Researcher: A proline in a loop marks this site on bacterial N5-carboxyaminoimidazole ribonucleotide mutase, an enzyme of purine biosynthesis.

The target sequence is: MKAAIIMGSTSDLPKVEPAVGILKDYGVEVKVRCLSAHRAHEGLSSFINECNEDGTEVIITAAGMAAALPGVVASQTVLPVIGVPLSGSVLDGMDALMSIVQMPSGIPVATVAINGAKNAAYLALQIMAVSHEDVRAKLKAERKEMEENAMKTNEEVMAKFQ

The starting minibinder, 78 residues long, is: SAEEKDLAEMQEALDAIDEAGEAVLDSLKEGIRKNGGDPEGEAFKKLRREARAGRARMRKELLALLQAHVRAKKAARQ

A model of the two together, with the target as the first chain:
Amino acid sequence: MKAAIIMGSTSDLPKVEPAVGILKDYGVEVKVRCLSAHRAHEGLSSFINECNEDGTEVIITAAGMAAALPGVVASQTVLPVIGVPLSGSVLDGMDALMSIVQMPSGIPVATVAINGAKNAAYLALQIMAVSHEDVRAKLKAERKEMEENAMKTNEEVMAKFQ
Amino acid sequence: SAEEKDLAEMQEALDAIDEAGEAVLDSLKEGIRKNGGDPEGEAFKKLRREARAGRARMRKELLALLQAHVRAKKAARQ
Repeated sequence: MKAAIIMGSTSDLPKVEPAVGILKDYGVEVKVRCLSAHRAHEGLSSFINECNEDGTEVIITAAGMAAALPGVVASQTVLPVIGVPLSGSVLDGMDALMSIVQMPSGIPVATVAINGAKNAAYLALQIMAVSHEDVRAKLKAERKEMEENAMKTNEEVMAKFQ
Repeated sequence: SAEEKDLAEMQEALDAIDEAGEAVLDSLKEGIRKNGGDPEGEAFKKLRREARAGRARMRKELLALLQAHVRAKKAARQ
């Protein structure tokens, strides 16, 4: 199982790393690249073509201000593209969000919340879970664990105020 | 003034939204050309009109919200 993560600047790395961790914990091979849509156009197109041919199943793109990267990637592939708008500009990520969601019909970017790299990873896993039963089972097990931990927390609060 | 700087920075960010949108359209047009399609065909022109219209509406609404935010910040300092 392969997924790609593309960021436009190395300054985005701390906000992207949580997605890498989650995907690796699920046994996904993760290809991480820093490729600007403006300054590395040939390198970006070459990498997208590689993803089209090498069994990559989903591409996560993270971008801040002037967030052309997710749309440019989506225009060059039929693979699912997930957009992660990043904060850090004067508009605190609203500019990135608006640039990413506003795609013409037929060429979507599946957009998560501002700085939502973790949910980009979970959405990528959900896409792969359609054809990978082991990923589906792991996602179900994680949901059960989340429920159990929430009930534990409730029990601790109840015990404190007996 | 601080308010003039804030509005100028916000305007630059809004202009970057337009630049990003045009970069996506340029990429779509180049993909059509490389695949032997007509980059000046009605199919692309329809996508371009749709994208530009949606972006213009969104930008207008975002500008209105940002102007209200700047006014609220100014009032809070007084």

How do they meet?

Modeller: The structures and binding changes are all computed predictions, not measurements. That proline is the target's Pro104, and Leu47 and Ala51 on the binder's second helix rest against it. Further along that helix, Met58 meets target Met98 and Gln102. The binder's first helix runs from target Val90 and Leu91, past Asp95 and Ala66, to Ser75 and Ile107. Each variant is compared with the baseline, the best design so far.

Researcher: Say what Glu9Phe with Ser27Asn does to the interaction.

Modeller: The pair is predicted to loosen it. On the first helix, Glu9 touches target Val90, while Ser27 touches target Val72 and hydrogen-bonds to Ser75. The variant cannot be placed reliably, so neither swap can be singled out. The start remains the baseline.

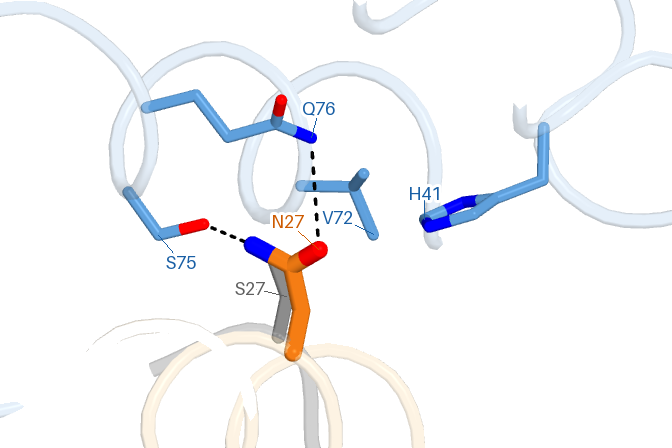
Ser27Asn, with the old side chain gray, the new one orange, and target His41, Val72, Ser75 and Gln76 blue. In every panel, a dashed line is a polar contact in that particular model; only those that persist from model to model count as bonds in the text.

Researcher: What is the expected outcome of Ile17Val?

Modeller: Probably unchanged binding. Ile17, on the first helix, lies against target Asp95. Valine keeps that contact and also meets target Met98, so a smaller hydrophobic side chain seems tolerated. Isoleucine stays.

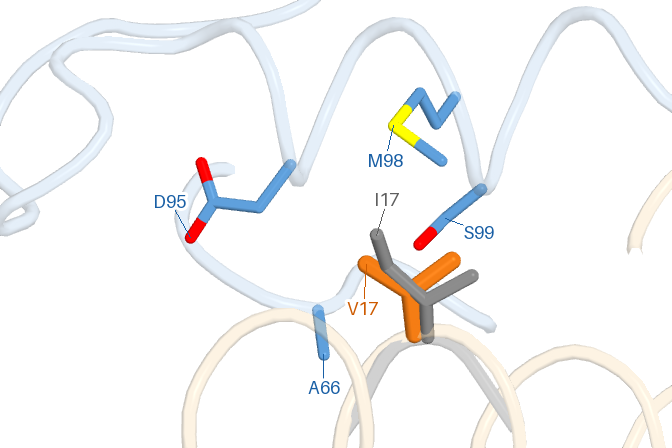
Ile17Val beside target Asp95, Met98 and Ser99.

Researcher: Gain, loss or no change from Leu28Asn?

Modeller: A predicted loss. Leu28 on the first helix sits against target Ser75 and Ile107. The variant's placement is uncertain, but a polar amide is plausibly a poor partner for that isoleucine.

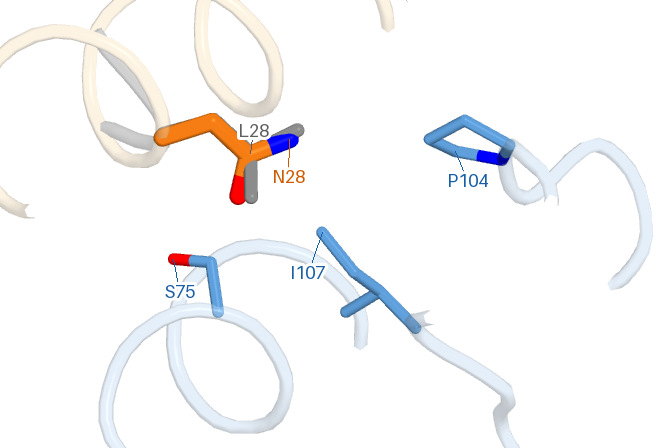
Leu28Asn near target Ser75, Pro104 and Ile107.

Researcher: Say whether Ile17Arg raises binding.

Modeller: It doesn't; it lowers predicted binding. With target Asp95 beside the original isoleucine, a salt bridge looks possible, yet no dependable arrangement emerges. A long, charged side chain may be hard to accommodate here.

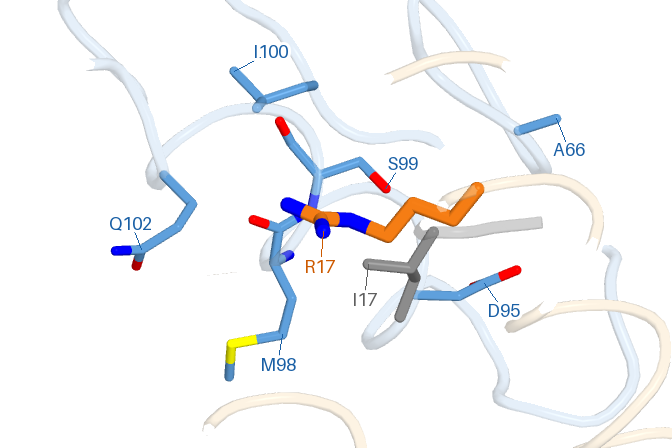
Ile17Arg laid onto the baseline's pose, near target Asp95, Met98, Ser99 and Gln102.

Researcher: What do Ile17Leu, Arg55Lys and Leu66Val together do to the interaction?

Modeller: Nothing notable; the modelled interaction holds. Leu17 trades target Asp95 for Met98 and Ser99. On the second helix, Lys55 hydrogen-bonds to the target's Ser99 backbone, where arginine only grazed Gln102, and binder Leu62 gains target Met98. The shorter Val66, however, nearly loses target Leu91. These changes may cancel, and none is kept.

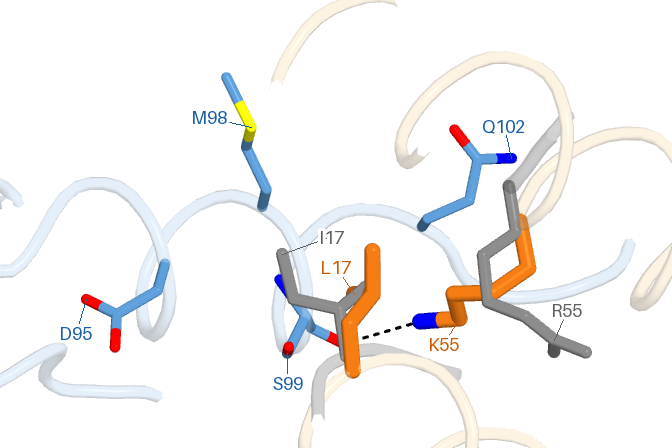
Ile17Leu and Arg55Lys with target Asp95, Met98, Ser99 and Gln102.

Researcher: What should we expect from Val24His?

Modeller: Probably diminished binding, by the prediction. Val24 on the first helix nestles against target Gly71 and Met103. Glycine lets a neighbour approach closely, so an imidazole ring may be too bulky, though there is no trustworthy structure to confirm it.

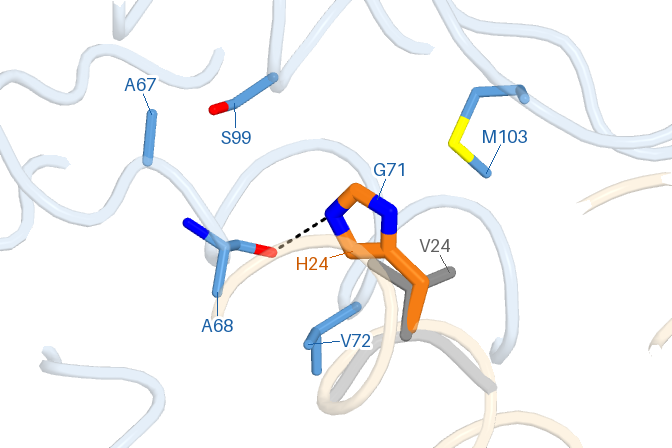
Val24His among target Ala68, Gly71, Val72 and Met103.

Researcher: Gain, loss or no change from Val24Asn?

Modeller: A computed loss, again without a reliable placement. Asparagine is much nearer valine in size, which suggests that polarity also matters against target Gly71 and Met103.

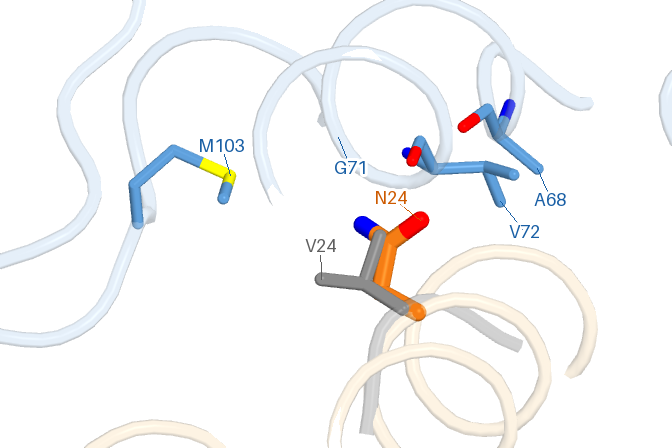
Val24Asn facing target Ala68, Gly71, Val72 and Met103.

Researcher: Does Ala13Gly with Leu47Gln raise binding?

Modeller: It does in the prediction, and this variant becomes the baseline. On the first helix, Ala13 rests on target Leu91, whereas glycine only skims that area. Gln47 keeps target Pro104, and its amide adds a hydrogen bond to the Ser105 backbone, which leucine's side chain cannot make. Binder Val24 and Leu28 also reach target Pro104, and binder Glu12 meets target Val90, although binder Glu50 loses a hydrogen bond to target Ser105. A closer fit around the proline loop may explain the gain, but neither swap is isolated.

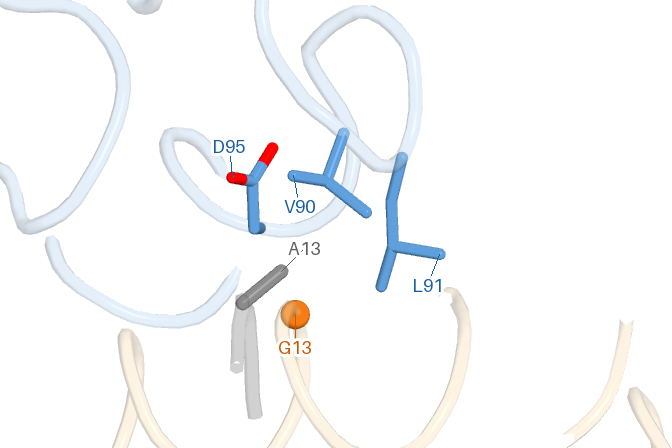
Ala13Gly beside target Val90, Leu91 and Asp95.

Researcher: Say what Ser27His, Leu28Ile and Met58His do to the interaction.

Modeller: They loosen it, as modelled. His27 keeps target Val72 but drops the hydrogen bond to Ser75. Ile28 keeps target Ile107 but loses Ser75 and Pro104, and binder Val24 leaves that proline too. His58 retains methionine's partners and adds a hydrogen bond to target Gln102, apparently too little to compensate.

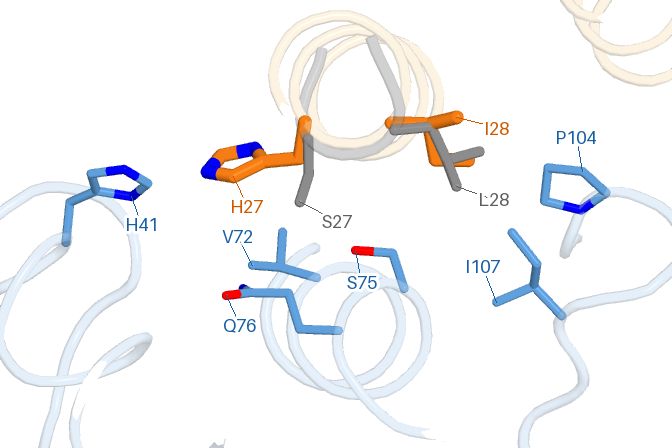
Ser27His and Leu28Ile near target Val72, Ser75, Pro104 and Ile107.

Researcher: What is the expected outcome of Leu62Met?

Modeller: Probably unchanged binding. Leu62 on the second helix brushes target Met94 and Met98. Methionine settles more fully against Met98 without a computed benefit, so leucine stays.

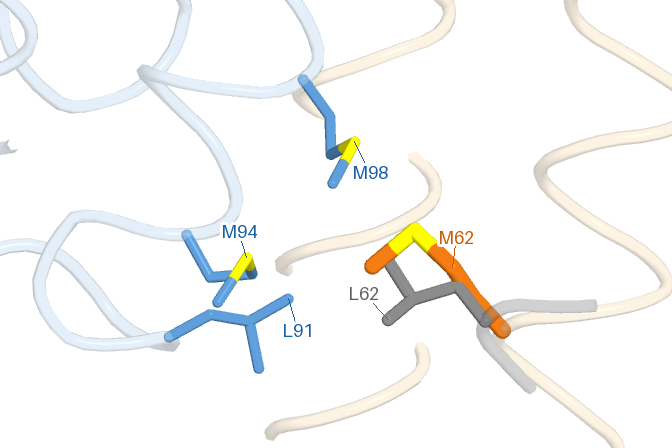
Leu62Met with target Leu91, Met94 and Met98.

Researcher: Gain, loss or no change from Glu19Lys?

Modeller: No predicted change. Glu19 on the first helix only just reaches target Ala66, and lysine has no lasting contact. Charge seems to matter little at this edge, and the baseline stands.

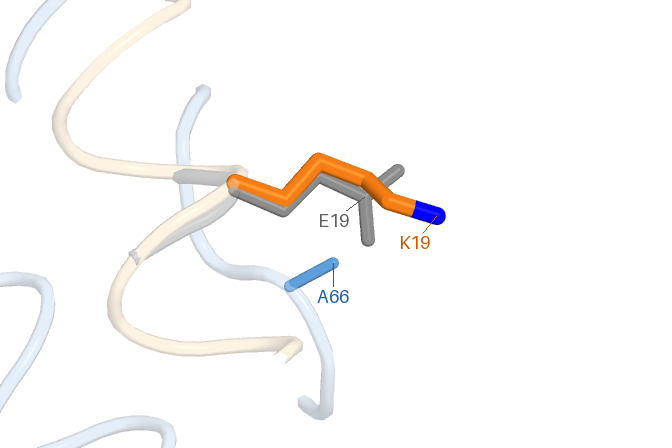
Glu19Lys near target Ala66.

Researcher: Say whether Glu3Asp raises binding.

Modeller: It doesn't; predicted binding is flat. Neither acidic side chain engages the target from the beginning of the first helix, and the swap is not kept.

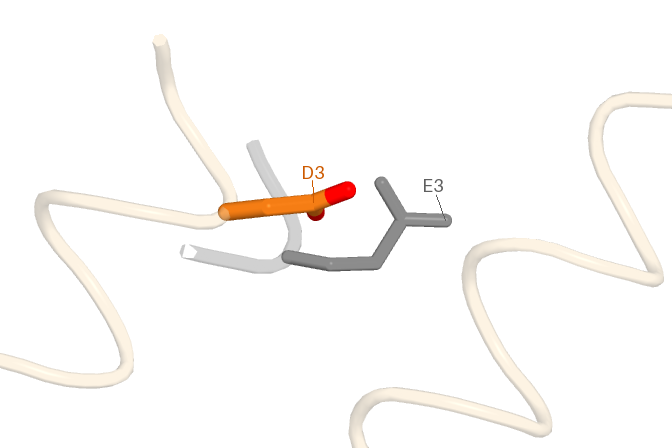
Glu3Asp, with no target residue close enough to draw.

Researcher: What do Ile17His, Gly54Gln and Met58Val do to the interaction?

Modeller: They are predicted to loosen it. Ile17, which in this baseline touches target Asp95 and Met98, gives way to a histidine that hydrogen-bonds to target Ser99. On the second helix, Gln54 hydrogen-bonds to target Gln102, which glycine hardly reached, and Val58 keeps methionine's partners. Meanwhile binder Glu12 loses target Val90, and binder Ala16 and Ala20 lose target Ala66. The new polar bonds seem not to repay the lost packing.

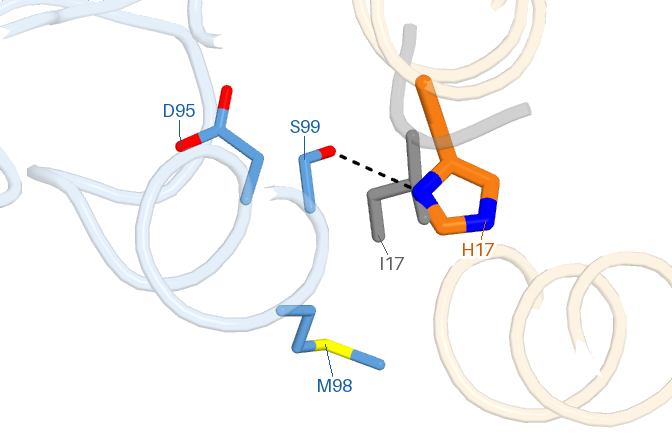
Ile17His beside target Asp95, Met98 and Ser99.

Researcher: What is expected from Ile17Phe, Val24Thr and Met58Asn together?

Modeller: Probably much diminished binding; the predicted drop is large. In the baseline these positions cover target Gly71, Asp95, Met98 and Gln102 through Pro104. The variant has no dependable placement, so contacts cannot show which swap is responsible.

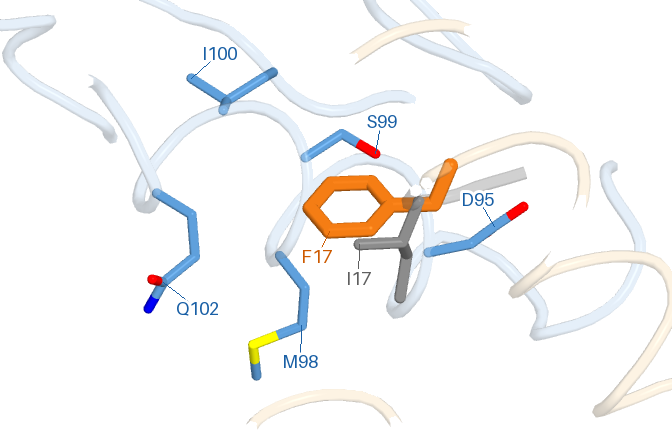
Ile17Phe, with the variant laid onto the baseline's pose, near target Asp95, Met98, Ser99 and Gln102.

Researcher: Gain, loss or no change from Ile17Phe alone?

Modeller: A predicted gain, and it joins the baseline. Phe17 keeps target Met98 and exchanges Asp95 for Ser99; aromatic rings often pair well with methionine, which may help here. Binder Ser27 adds a hydrogen bond to target Gln76, and binder Leu62 settles against target Asp95 and Met98, though binder Glu12 leaves target Val90. The previous drop therefore probably involves Val24Thr, Met58Asn or both, each a move toward polarity.

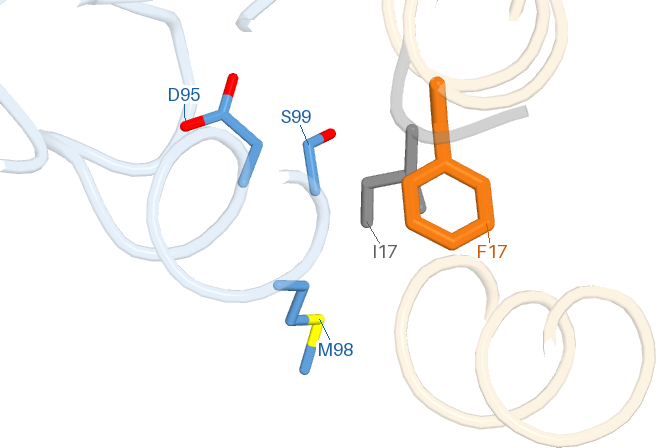
Ile17Phe with target Asp95, Met98 and Ser99.

Researcher: Does Gly54Gln by itself raise binding?

Modeller: It doesn't; it lowers computed binding. Glycine grazes target Gln102, and glutamine merely skims Gln102 and Met103, this time without a hydrogen bond. Binder Leu66 even gains target Val90, so the contacts don't explain the loss.

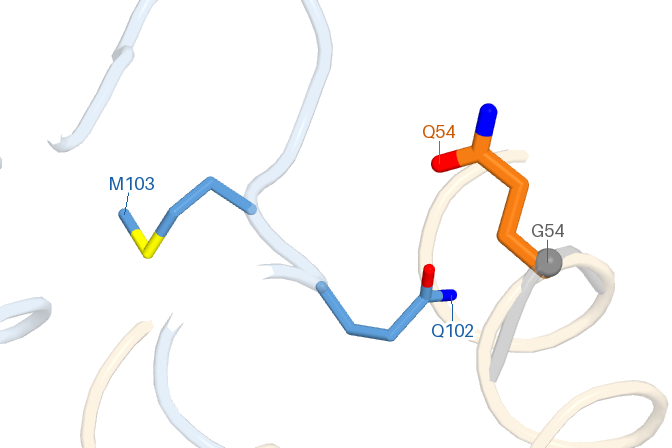
Gly54Gln near target Gln102 and Met103.

Researcher: Say what Asp15Glu, Arg55Lys and His69Tyr do to the interaction.

Modeller: They loosen the modelled interaction. Position 15 on the first helix has no stable contact either way, and Lys55 meets target Gln102 more fully than arginine. His69, late in the second helix, covers target Val90 and Leu91, but tyrosine keeps only Leu91. Binder Leu28 also loses target Pro104, and binder Gln47 its bond to the target's Ser105 backbone. Those losses may be the cost, though no single swap can be blamed.

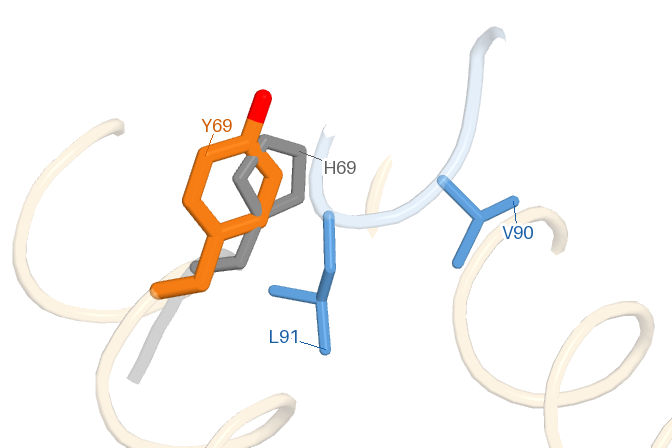
His69Tyr beside target Val90 and Leu91.

Researcher: What is the expected outcome of Ala51Trp?

Modeller: Probably diminished binding, according to the prediction. Tryptophan keeps alanine's contact with target Pro104, adds Met103 and hydrogen-bonds to the Gln102 backbone. Binder Arg55 also engages that glutamine. Added contacts don't account for a loss; perhaps the large ring strains the fit against the loop.

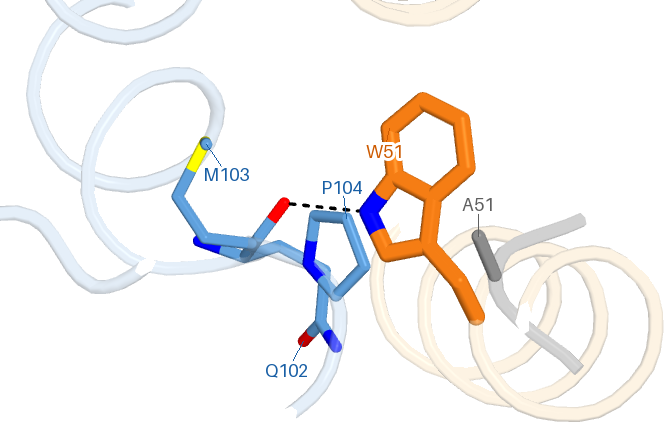
Ala51Trp with target Gln102, Met103 and Pro104.

Researcher: Gain, loss or no change from Gly13Thr, Ala23Met and Glu61Leu?

Modeller: A predicted gain, and all three are kept. Thr13 rests on target Asp95, where glycine in this baseline has no stable contact. On the first helix, Ala23 only brushes target Ala68 and Val72, while the longer methionine lies against target Ala37, His38 and Ala68. Leu61 on the second helix skims target Met98, as glutamate did. The wider footprint plausibly helps, but the credit belongs to the set.

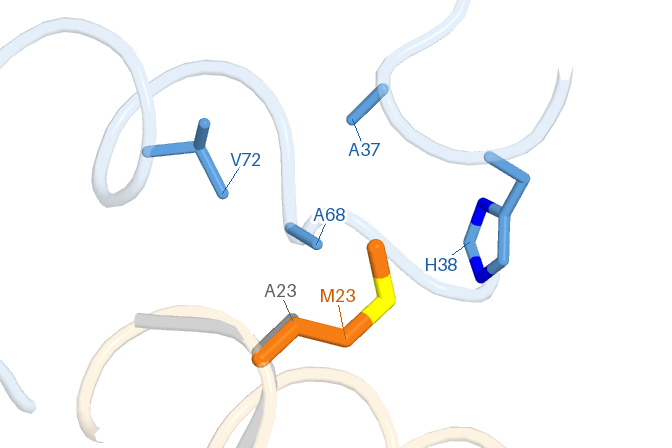
Ala23Met among target Ala37, His38, Ala68 and Val72.

Researcher: Which design ranks best overall?

Modeller: That one, with a confidently modelled interface and predicted binding far better than the start's. It differs from the start by Ala13Thr, Ile17Phe, Ala23Met, Leu47Gln and Glu61Leu.

Its sequence is: SAEEKDLAEMQETLDAFDEAGEMVLDSLKEGIRKNGGDPEGEAFKKQRREARAGRARMRKLLLALLQAHVRAKKAARQ

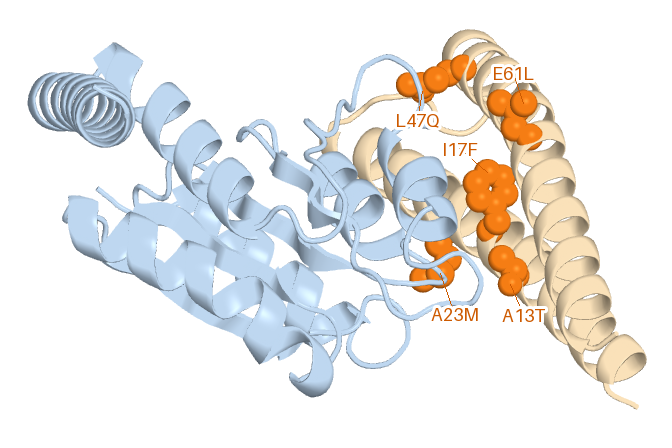
The final complex, with the target pale blue, the binder pale orange and side chains that differ from the start as orange spheres.

Researcher: What does this target want from a binder?

Modeller: The predictions favor hydrophobic cover for target Met98, supplied by binder Phe17, Met58, Leu62 and Leu65. At position 17, aliphatic side chains are tolerated and phenylalanine does better. Around target Pro104, they favor a compact nonpolar residue at binder position 24, leucine at 28 and a small alanine at 51. Binder Ala16 and Ala20 lie close against target Ala66, while binder Glu9, Leu66 and His69 cover the target's Val90 and Leu91 loop.

The favored hydrogen bonds run from binder Ser27 to target Ser75 and Gln76, and from binder Gln47 to the target's Ser105 backbone. Binder Thr13 and Met23 extend the interface, although they, like Gln47, are supported only in combination with other swaps.

The predictions argue against arginine at binder position 17, polar replacements at 24 or 28, tryptophan at 51 and glutamine at 54. They also disfavor variants that add a hydrogen bond while giving up existing packing.